Target, a UspA domain-containing protein from Pseudomonadota: MSKLILVPVDGSEHSQKAIEFAADWAKTHDGKLHLLHVPEPMTGDEVLVMGGASLTLHATREELEEAGNAILAAAVDVAKSTGQEHVETSLVIGDPAHKIVAKADELNADMIVLGTRGLGEWKSLMLGSVSHKVMQLAHCSCVTVR

Starting binder, a 76-residue minibinder: EIKEVWAYVKKKFIKEFKKKFKGYPLLIIPFKDEDDDDDDDDDYGYLVVIYYDDNEEDEDKLNEILDFLIELNKRR

Folding the sequences together gives this model.
């Protein structure tokens, strides 16, 4: 049975390292990759302005989807550059930790591969809040790559 | 260059995990940071840091560990 690896991606260098690790591991295990991007919706008050101005809330969602699709396209390119040809993608707006775990459950993923962070915000624990929550909440194996 | 992979091992599996990989280049740290207070015992576990270099032997050891973790998590 081929393995399914879920890789949450955010366009960062750490995300790229996670993709490369997962793609290389998948080759060894006849595996498939599923790349997931979870943009968070904008917080705060939004005002809808019709006519010649953009809809603040609607434009924010469309901007998140457009940017997220670009992030996923780049992530697919990274995965393919390592020789992985079995790559699927999802874009899901919401709370990253919950959506990552939900997608892993939905797909019956064998492993979640995370990058440590998009930016080096913390060094003492080497985990971001999303990675921390996912590692505790996931029902499958969860691995962080530096 | 020495690389790290961090894996989470639930409390209920750590004893078996330690036994299986005795002698491997591992660092095991309690994963008790910032807990949600209503977590059950399964939310307390261990962060396993696996050290490896870009060579066949170290990568084989890494793959053994990750394969075992996948099998552990299929149990329940």
């Amino acid at each position: 049975m081929s393995k399914l690896i879920l890789v949450p991606v955010d366009g960062s260098e750490h995300s790229q390292k996670a993709i490369e690790f997962a793609a290389d591991w998948a080759k060894t295990h006849d595996g498939k990759l599923h790349l997931l991007h979870v943009p968070e919706p904008m917080t705060g008050d939004e005002v809808l302005v019709m006519g010649g101005a953009s809809l603040t809330l609607h434009a924010t969602r469309e901007e998140l989807e457009e940017a997220g699709n670009a992030i996923l396209a780049a992530a697919v390119d990274v995965a393919k550059s390592t020789g992985q040809e079995h790559v699927e993608t999802s874009l899901v707006i919401g709370d990253p930790a919950h959506k990552i775990v939900a997608k892993a459950d939905e797909l019956n993923a064998d492993m979640i591969v995370l990058g440590t962070r998009g930016l080096g915000e913390w060094k003492s624990l080497m985990l971001g809040s999303v990675s921390h929550k996912v590692m505790q909440l996931a029902h499958c194996s969860c691995v962080t790559v530096r | 260059e020495i690389k790290e992979v961090w894996a989470y091992v639930k409390k209920k599996f750590i004893k078996e995990f330690k036994k299986k990989f005795k002698g491997y280049p591992l660092l095991i740290i309690p994963f008790k940071d910032e807990d949600d207070d209503d977590d059950d015992d399964d939310d307390y576990g261990y962060l396993v840091v696996i050290y490896y270099d870009d060579n066949e032997e170290d990568e084989d050891k890494l793959n053994e560990i990750l394969d075992f973790l996948i099998e552990l998590n299929k149990r329940r």

The site centres on the target strand that runs from S141 to V145. The binder's first strand pairs with it through backbone hydrogen bonds to C142 and T144. On one side, the binder's second helix lies against target F21, W25 and H29; on the other, its second and third strands meet target L127, H132, M135 and Q136. Target D110 and R146 offer charges at the edges.

All structures and binding effects described here are computed, not measured. Each candidate is made from, and compared with, the best design so far, called the reference. Mutations always refer to the binder.

## Candidate 1: E4W, F31Q

Binder E4 forms a salt bridge with target R146, while F31 packs against target L127, H132, M135 and Q136. The two mutations yield a binder predicted to grip the target less firmly than the reference. W4 reaches target W122, but Q31 makes no lasting contact. Losing the aromatic packing is a plausible cause, though the pair does not isolate it.

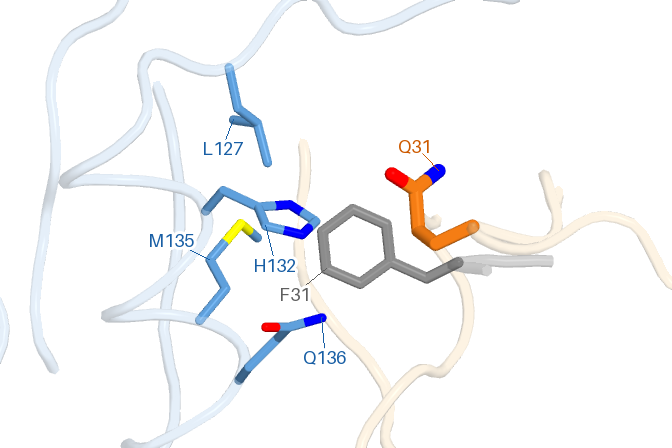
F31Q beside target L127, H132, M135 and Q136, with the old side chain gray, the new one orange and target residues blue. Each close-up shows one of several predicted models, with close polar atoms joined by dashes; the text goes by what most predictions agree on, which may be fewer bonds.

## Candidate 2: E4M, L66E

E4 again gives up its bridge to target R146, and L66, on the second helix, packs against target F21 and W25. All told, this variant is predicted to bind far more weakly. No reliable pose emerges. A likely problem is the cost of burying a carboxylate against aromatic rings, although E4M may contribute.

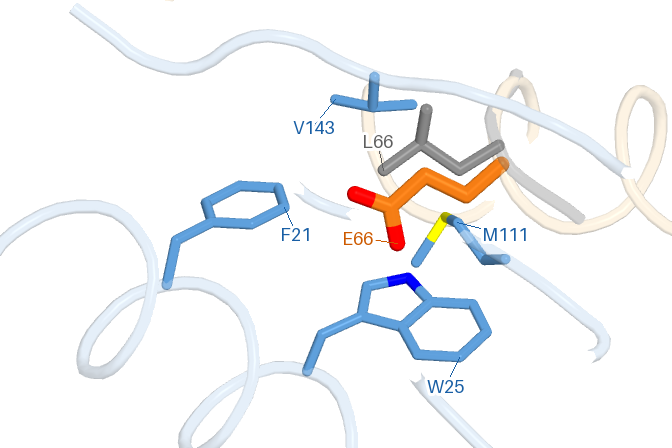
L66E laid onto the earlier design's pose, near target F21, W25, M111 and V143.

## Candidate 3: E4I

Here the glutamate paired with target R146 changes alone. Set against the reference, E4I is predicted to outperform it, and becomes the new reference. I4 only grazes target W122, T144, V145 and R146, but binder W6, K10 and I70 gain contacts with target T144, H139 and D110, respectively. Isoleucine is β-branched and favors strands, so it may steady the pairing enough to outweigh the salt bridge.

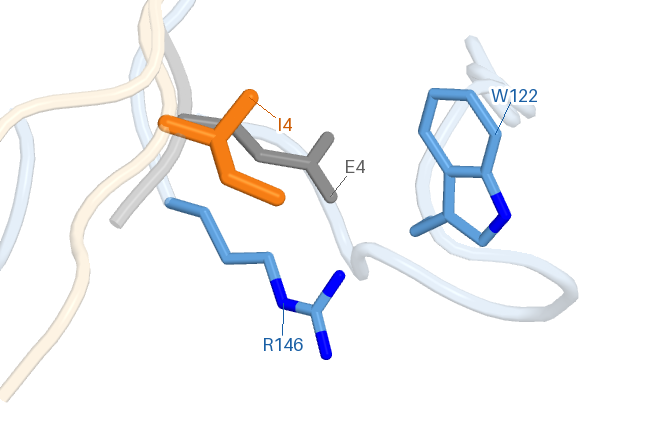
E4I with target W122 and R146.

## Candidate 4: Y8F

Binder Y8 shares a backbone hydrogen bond with target C142. Removing its hydroxyl yields a binder expected to grip about as firmly, so the reference stays. F8 keeps the bond, which needs no side-chain atom. Binder L27 loses its contact with target W122, at no apparent cost.

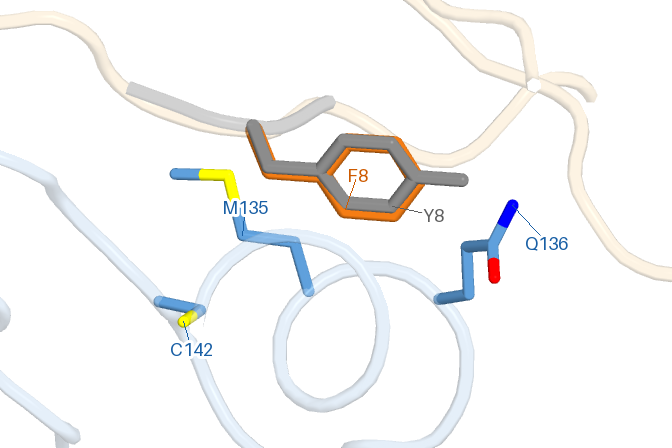
Y8F with target M135, Q136 and C142.

## Candidate 5: L27F, L62Q

In the reference, L27 rests on target W122 and K123, and L62 on target F21. Overall, the variant is predicted to bind far more weakly. The binder cannot be placed with confidence. Glutamine may be too polar for F21, or phenylalanine too bulky at 27; the pair cannot tell us which.

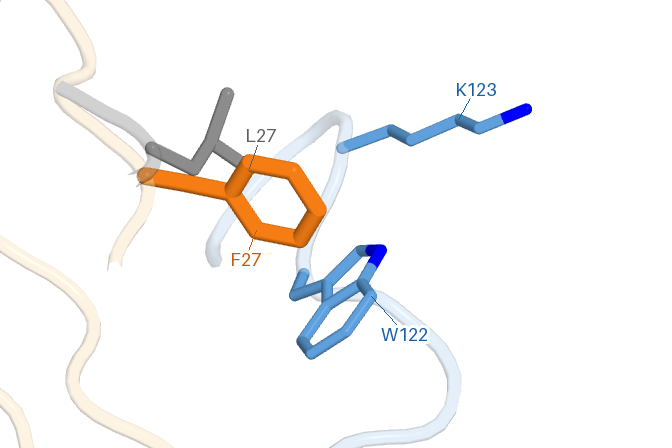
L27F with target W122 and K123.

## Candidate 6: Y44W, Y51F, L66K

Y44 brushes target Q136, Y51 packs on target W122 and hydrogen bonds to its backbone, and L66 covers target F21 and W25. This set is predicted to fall far short of the reference, and its pose is uncertain. Both charges have now appeared at 66 with the same result, suggesting a need for a nonpolar side chain. Neither was tested alone, however, and Y51F also removes a hydroxyl.

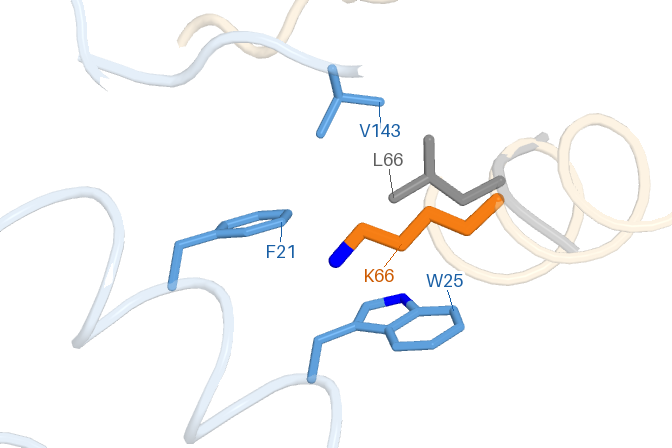
L66K laid onto the earlier design's pose, near target F21, W25 and V143.

## Candidate 7: K74G

K74, at the end of the second helix, forms a salt bridge with target D110. K74G yields a binder predicted to grip far less firmly, with no dependable pose. Glycine removes the charge and tends to loosen helices, and either effect could be responsible.

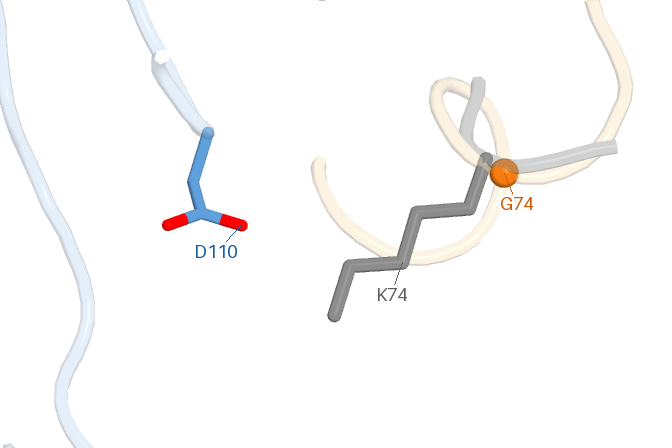
K74G with target D110.

## Candidate 8: N73D

Binder N73 packs on target C140 and hydrogen bonds to S141. All told, the N73D variant is predicted to bind far more weakly. No convincing complex forms, so contacts cannot explain the result. Aspartate has nearly the same shape but is charged and cannot donate a side-chain hydrogen bond, which may matter in this particular background.

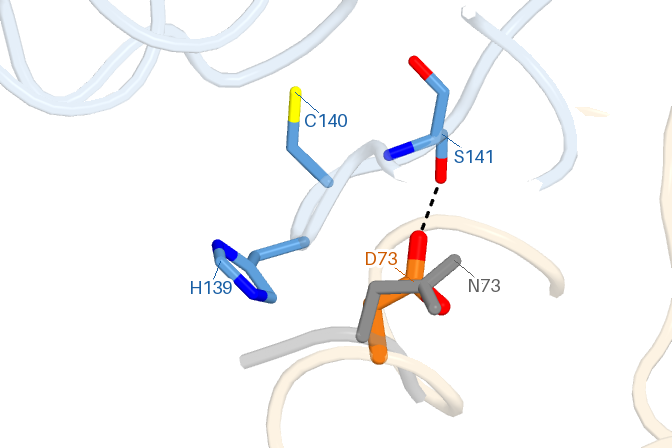
N73D with target H139, C140 and S141.

## Candidate 9: V5T, K32S, L47F

V5 packs on target F21 and V143, K32 makes a backbone hydrogen bond to target H132, and L47 touches target M135. Against the reference, the trio is predicted to perform far worse, leaving the binder's position unresolved. Threonine may bring an unwelcome hydroxyl to a nonpolar patch, or phenylalanine may crowd M135, but no mutation can be singled out.

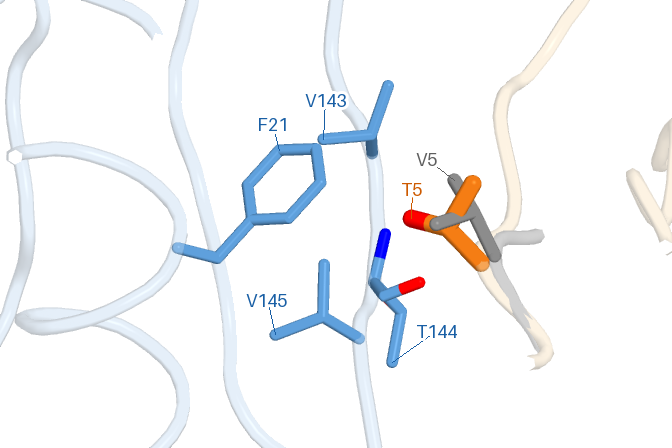
V5T laid onto the earlier design's pose, near target F21, V143, T144 and V145.

## Candidate 10: W6D, D67L

W6 lies on target T116, L125, T144 and R146 and pairs with the T144 backbone. D67 hydrogen bonds to target H29. Together the mutations yield a binder predicted to grip more firmly, and it becomes the reference.

D6 keeps the backbone pairing and the L125 contact, adding a further hydrogen bond to T144 and a salt bridge with R146. L67 packs on target W25 and H29, and binder I4 now pairs with the R146 backbone. Each side chain seems suited to its neighbors, an acid beside arginine and a leucine beside rings, so the credit stays with the pair.

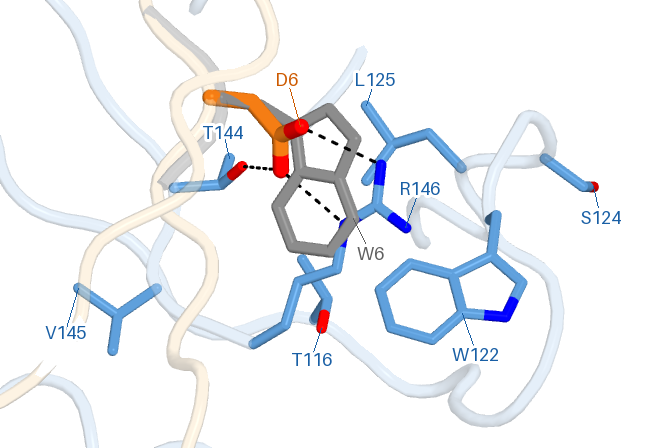
W6D with target T116, W122, S124, L125, T144, V145 and R146.

## Candidate 11: F31L, N63D

F31 spans target L127, H132, M135 and Q136, while N63 hydrogen bonds to target W25 and packs on H29. On balance, the variant is predicted to bind much the same, and is not kept. L31 holds only L127 and H132, D63 preserves both of asparagine's contacts, and binder K74 no longer sits close to the like charge of target K3. A smaller hydrophobic residue apparently suffices at 31.

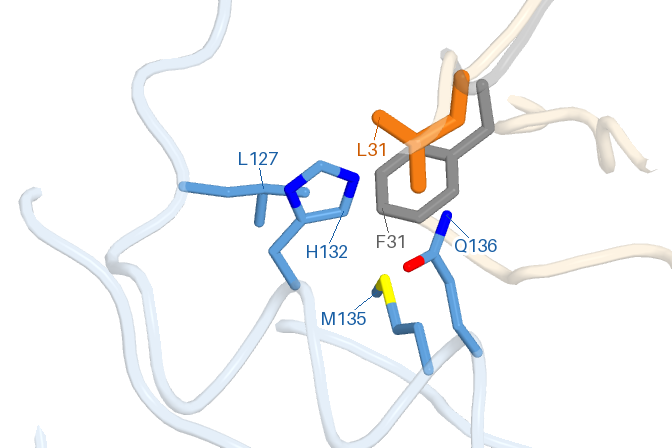
F31L with target L127, H132, M135 and Q136.

## Candidate 12: K10R, Y44I, N73D

K10 lightly touches target A138 and H139, Y44 has no consistent contact, and N73 meets target C140 and S141. This set is predicted to outperform the reference, and replaces it.

R10 hydrogen bonds to the backbone of target A138 and C140, a role suited to arginine's several donors. I44 packs on target Q136, which also gains a hydrogen bond from binder D33. D73 keeps asparagine's contacts and adds packing on S141. Recall that N73D alone fared badly in candidate 8. Perhaps R10 offsets its charge, or the mutations from candidate 10 make the interface more tolerant.

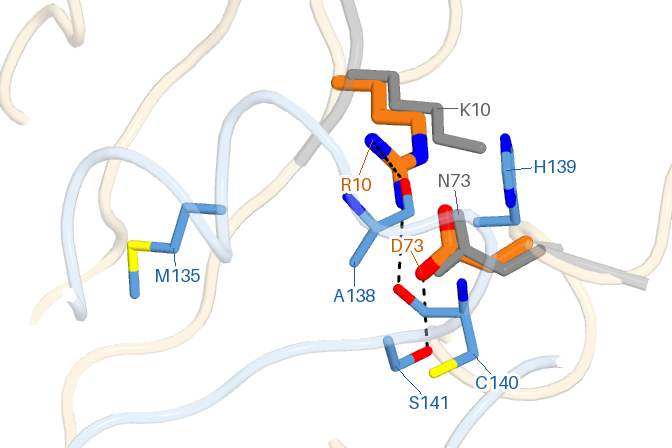
N73D and K10R with target M135, A138, H139, C140 and S141.

## Candidate 13: I65V, R76N

Neither I65 nor the terminal R76 touches the target steadily. Changing them yields a binder expected to grip about as firmly, and the reference stays. V65 remains clear of the target and N76 just skims target H139, so both positions probably contribute little.

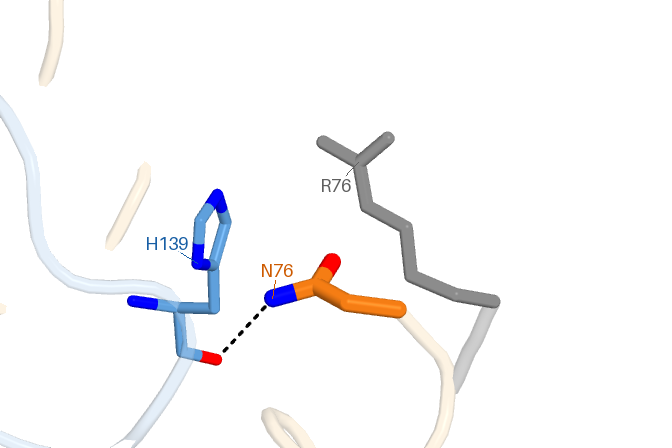
R76N with target H139.

## Candidate 14: F31P, I44V, K74I

F31 covers the target patch from L127 to Q136, I44 touches Q136, and K74 bridges to target D110 while lying near K3. All told, the variant is predicted to bind far more weakly.

None of the new residues holds a contact. Binder D73 gains a hydrogen bond to the target S141 backbone, but bonds from binder R10 to C140, K32 to H132 and D33 to Q136 vanish. Proline may distort the second strand, and isoleucine, like glycine earlier, cannot pair with D110. Their separate costs are unknown.

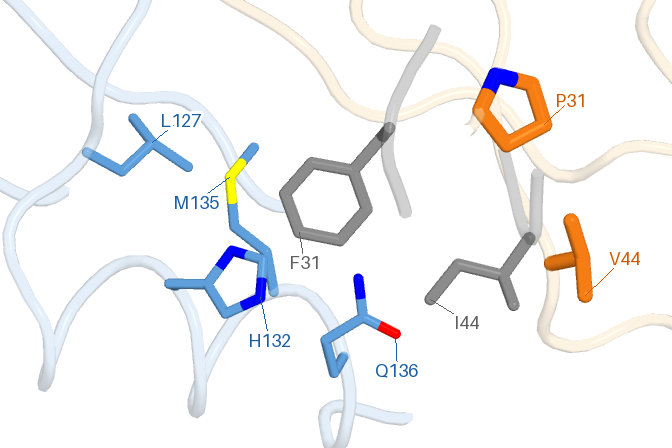
F31P and I44V with target L127, H132, M135 and Q136.

## Candidate 15: Y8F

In the present reference, Y8 packs on target M135 as well as pairing with the C142 backbone. Y8F is predicted to roughly match the reference, and is not carried forward. F8 retains both contacts, so the hydroxyl looks dispensable in both backgrounds.

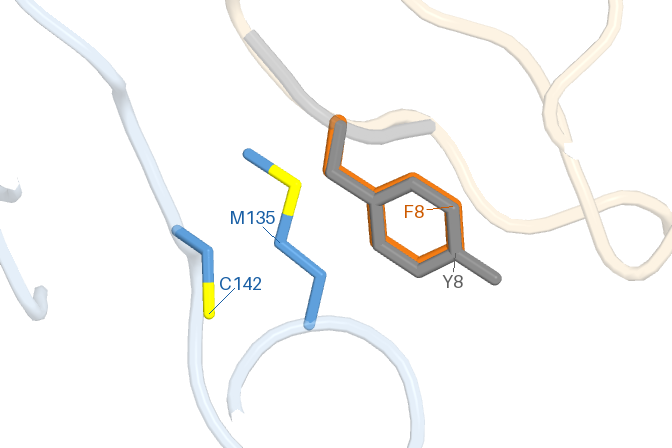
Y8F with target M135 and C142.

## Candidate 16: L62H

Binder L62 packs on target F21. L62H yields a binder predicted to grip far less firmly, and no trustworthy pose is found. This single mutation supports a suspicion from candidate 5: polar side chains, whether glutamine or histidine, seem poor partners for F21.

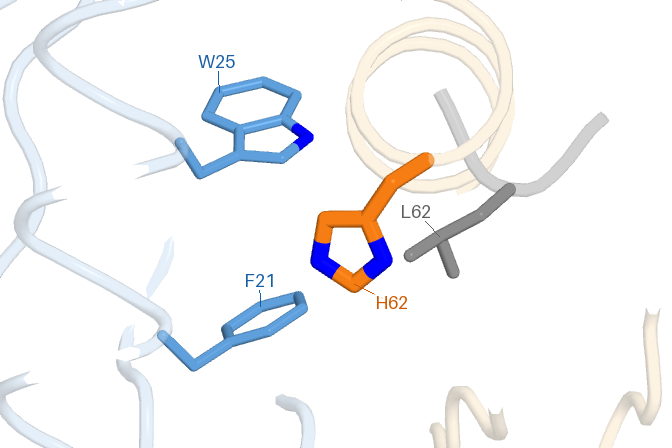
L62H laid onto the earlier design's pose, near target F21 and W25.

## Candidate 17: I4E, L67D

These mutations restore two starting residues. I4 packs on target R146 and pairs with its backbone, and L67 lies on target W25 and H29. Overall, the variant is predicted to bind more weakly, and the reference stays.

E4 keeps those contacts and regains its salt bridge, while D67 trades packing for a hydrogen bond to H29. Binder V5 and Y52 also pick up target V145 and F21, respectively. These gains apparently do not repay the loss of two hydrophobic residues, in agreement with candidates 3 and 10.

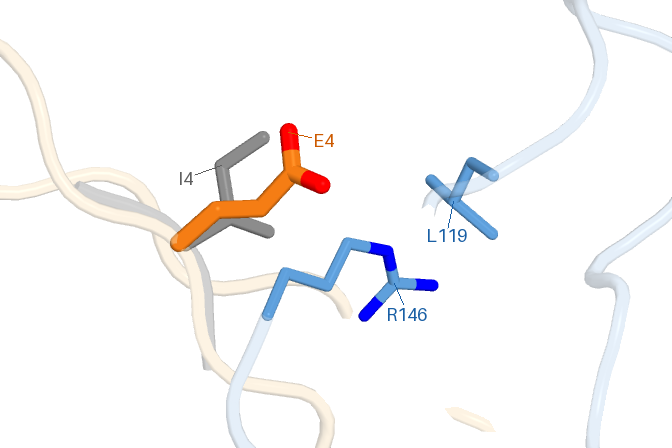
I4E with target L119 and R146.

## What the target wants

The best design is candidate 12, which carries E4I, W6D, K10R, Y44I, D67L and N73D and is predicted to bind far better than the start.

Its sequence: EIKIVDAYVRKKFIKEFKKKFKGYPLLIIPFKDEDDDDDDDDDIGYLVVIYYDDNEEDEDKLNEILLFLIELDKRR

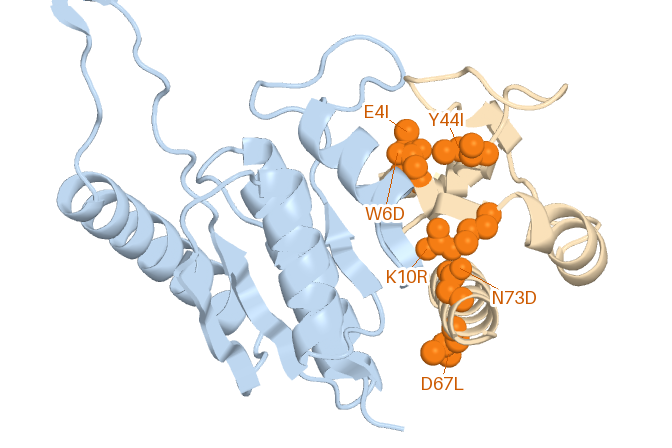
The final complex, with the target pale blue, the binder pale orange and side chains that differ from the start as orange spheres.

The predictions favor a first strand that pairs with the backbone of target C142, T144 and R146. Along it, they favor isoleucine over glutamate at binder position 4, valine at 5 against target F21 and V143, and either tyrosine or phenylalanine at 8. Aspartate at 6, facing target R146, and arginine at 10, reaching the A138–C140 loop, each arrived as part of an improved set.

On the second helix, they favor leucines at 62, 66 and 67 to cover target F21, W25 and H29, with I70 alongside. Position 63 accepts asparagine or aspartate as a partner for target W25, and lysine at 74 answers target D110. Across the site, they favor phenylalanine or leucine at 31 against target L127 and H132, supported by I44 on Q136 and L47 on M135.

The changes to avoid, by these predictions, are polar or charged residues at 62 and 66, loss of the lysine at 74, and probably glutamine or proline at 31. Aspartate at 73 depends on its company and is best kept with the mutations that surround it in the final design.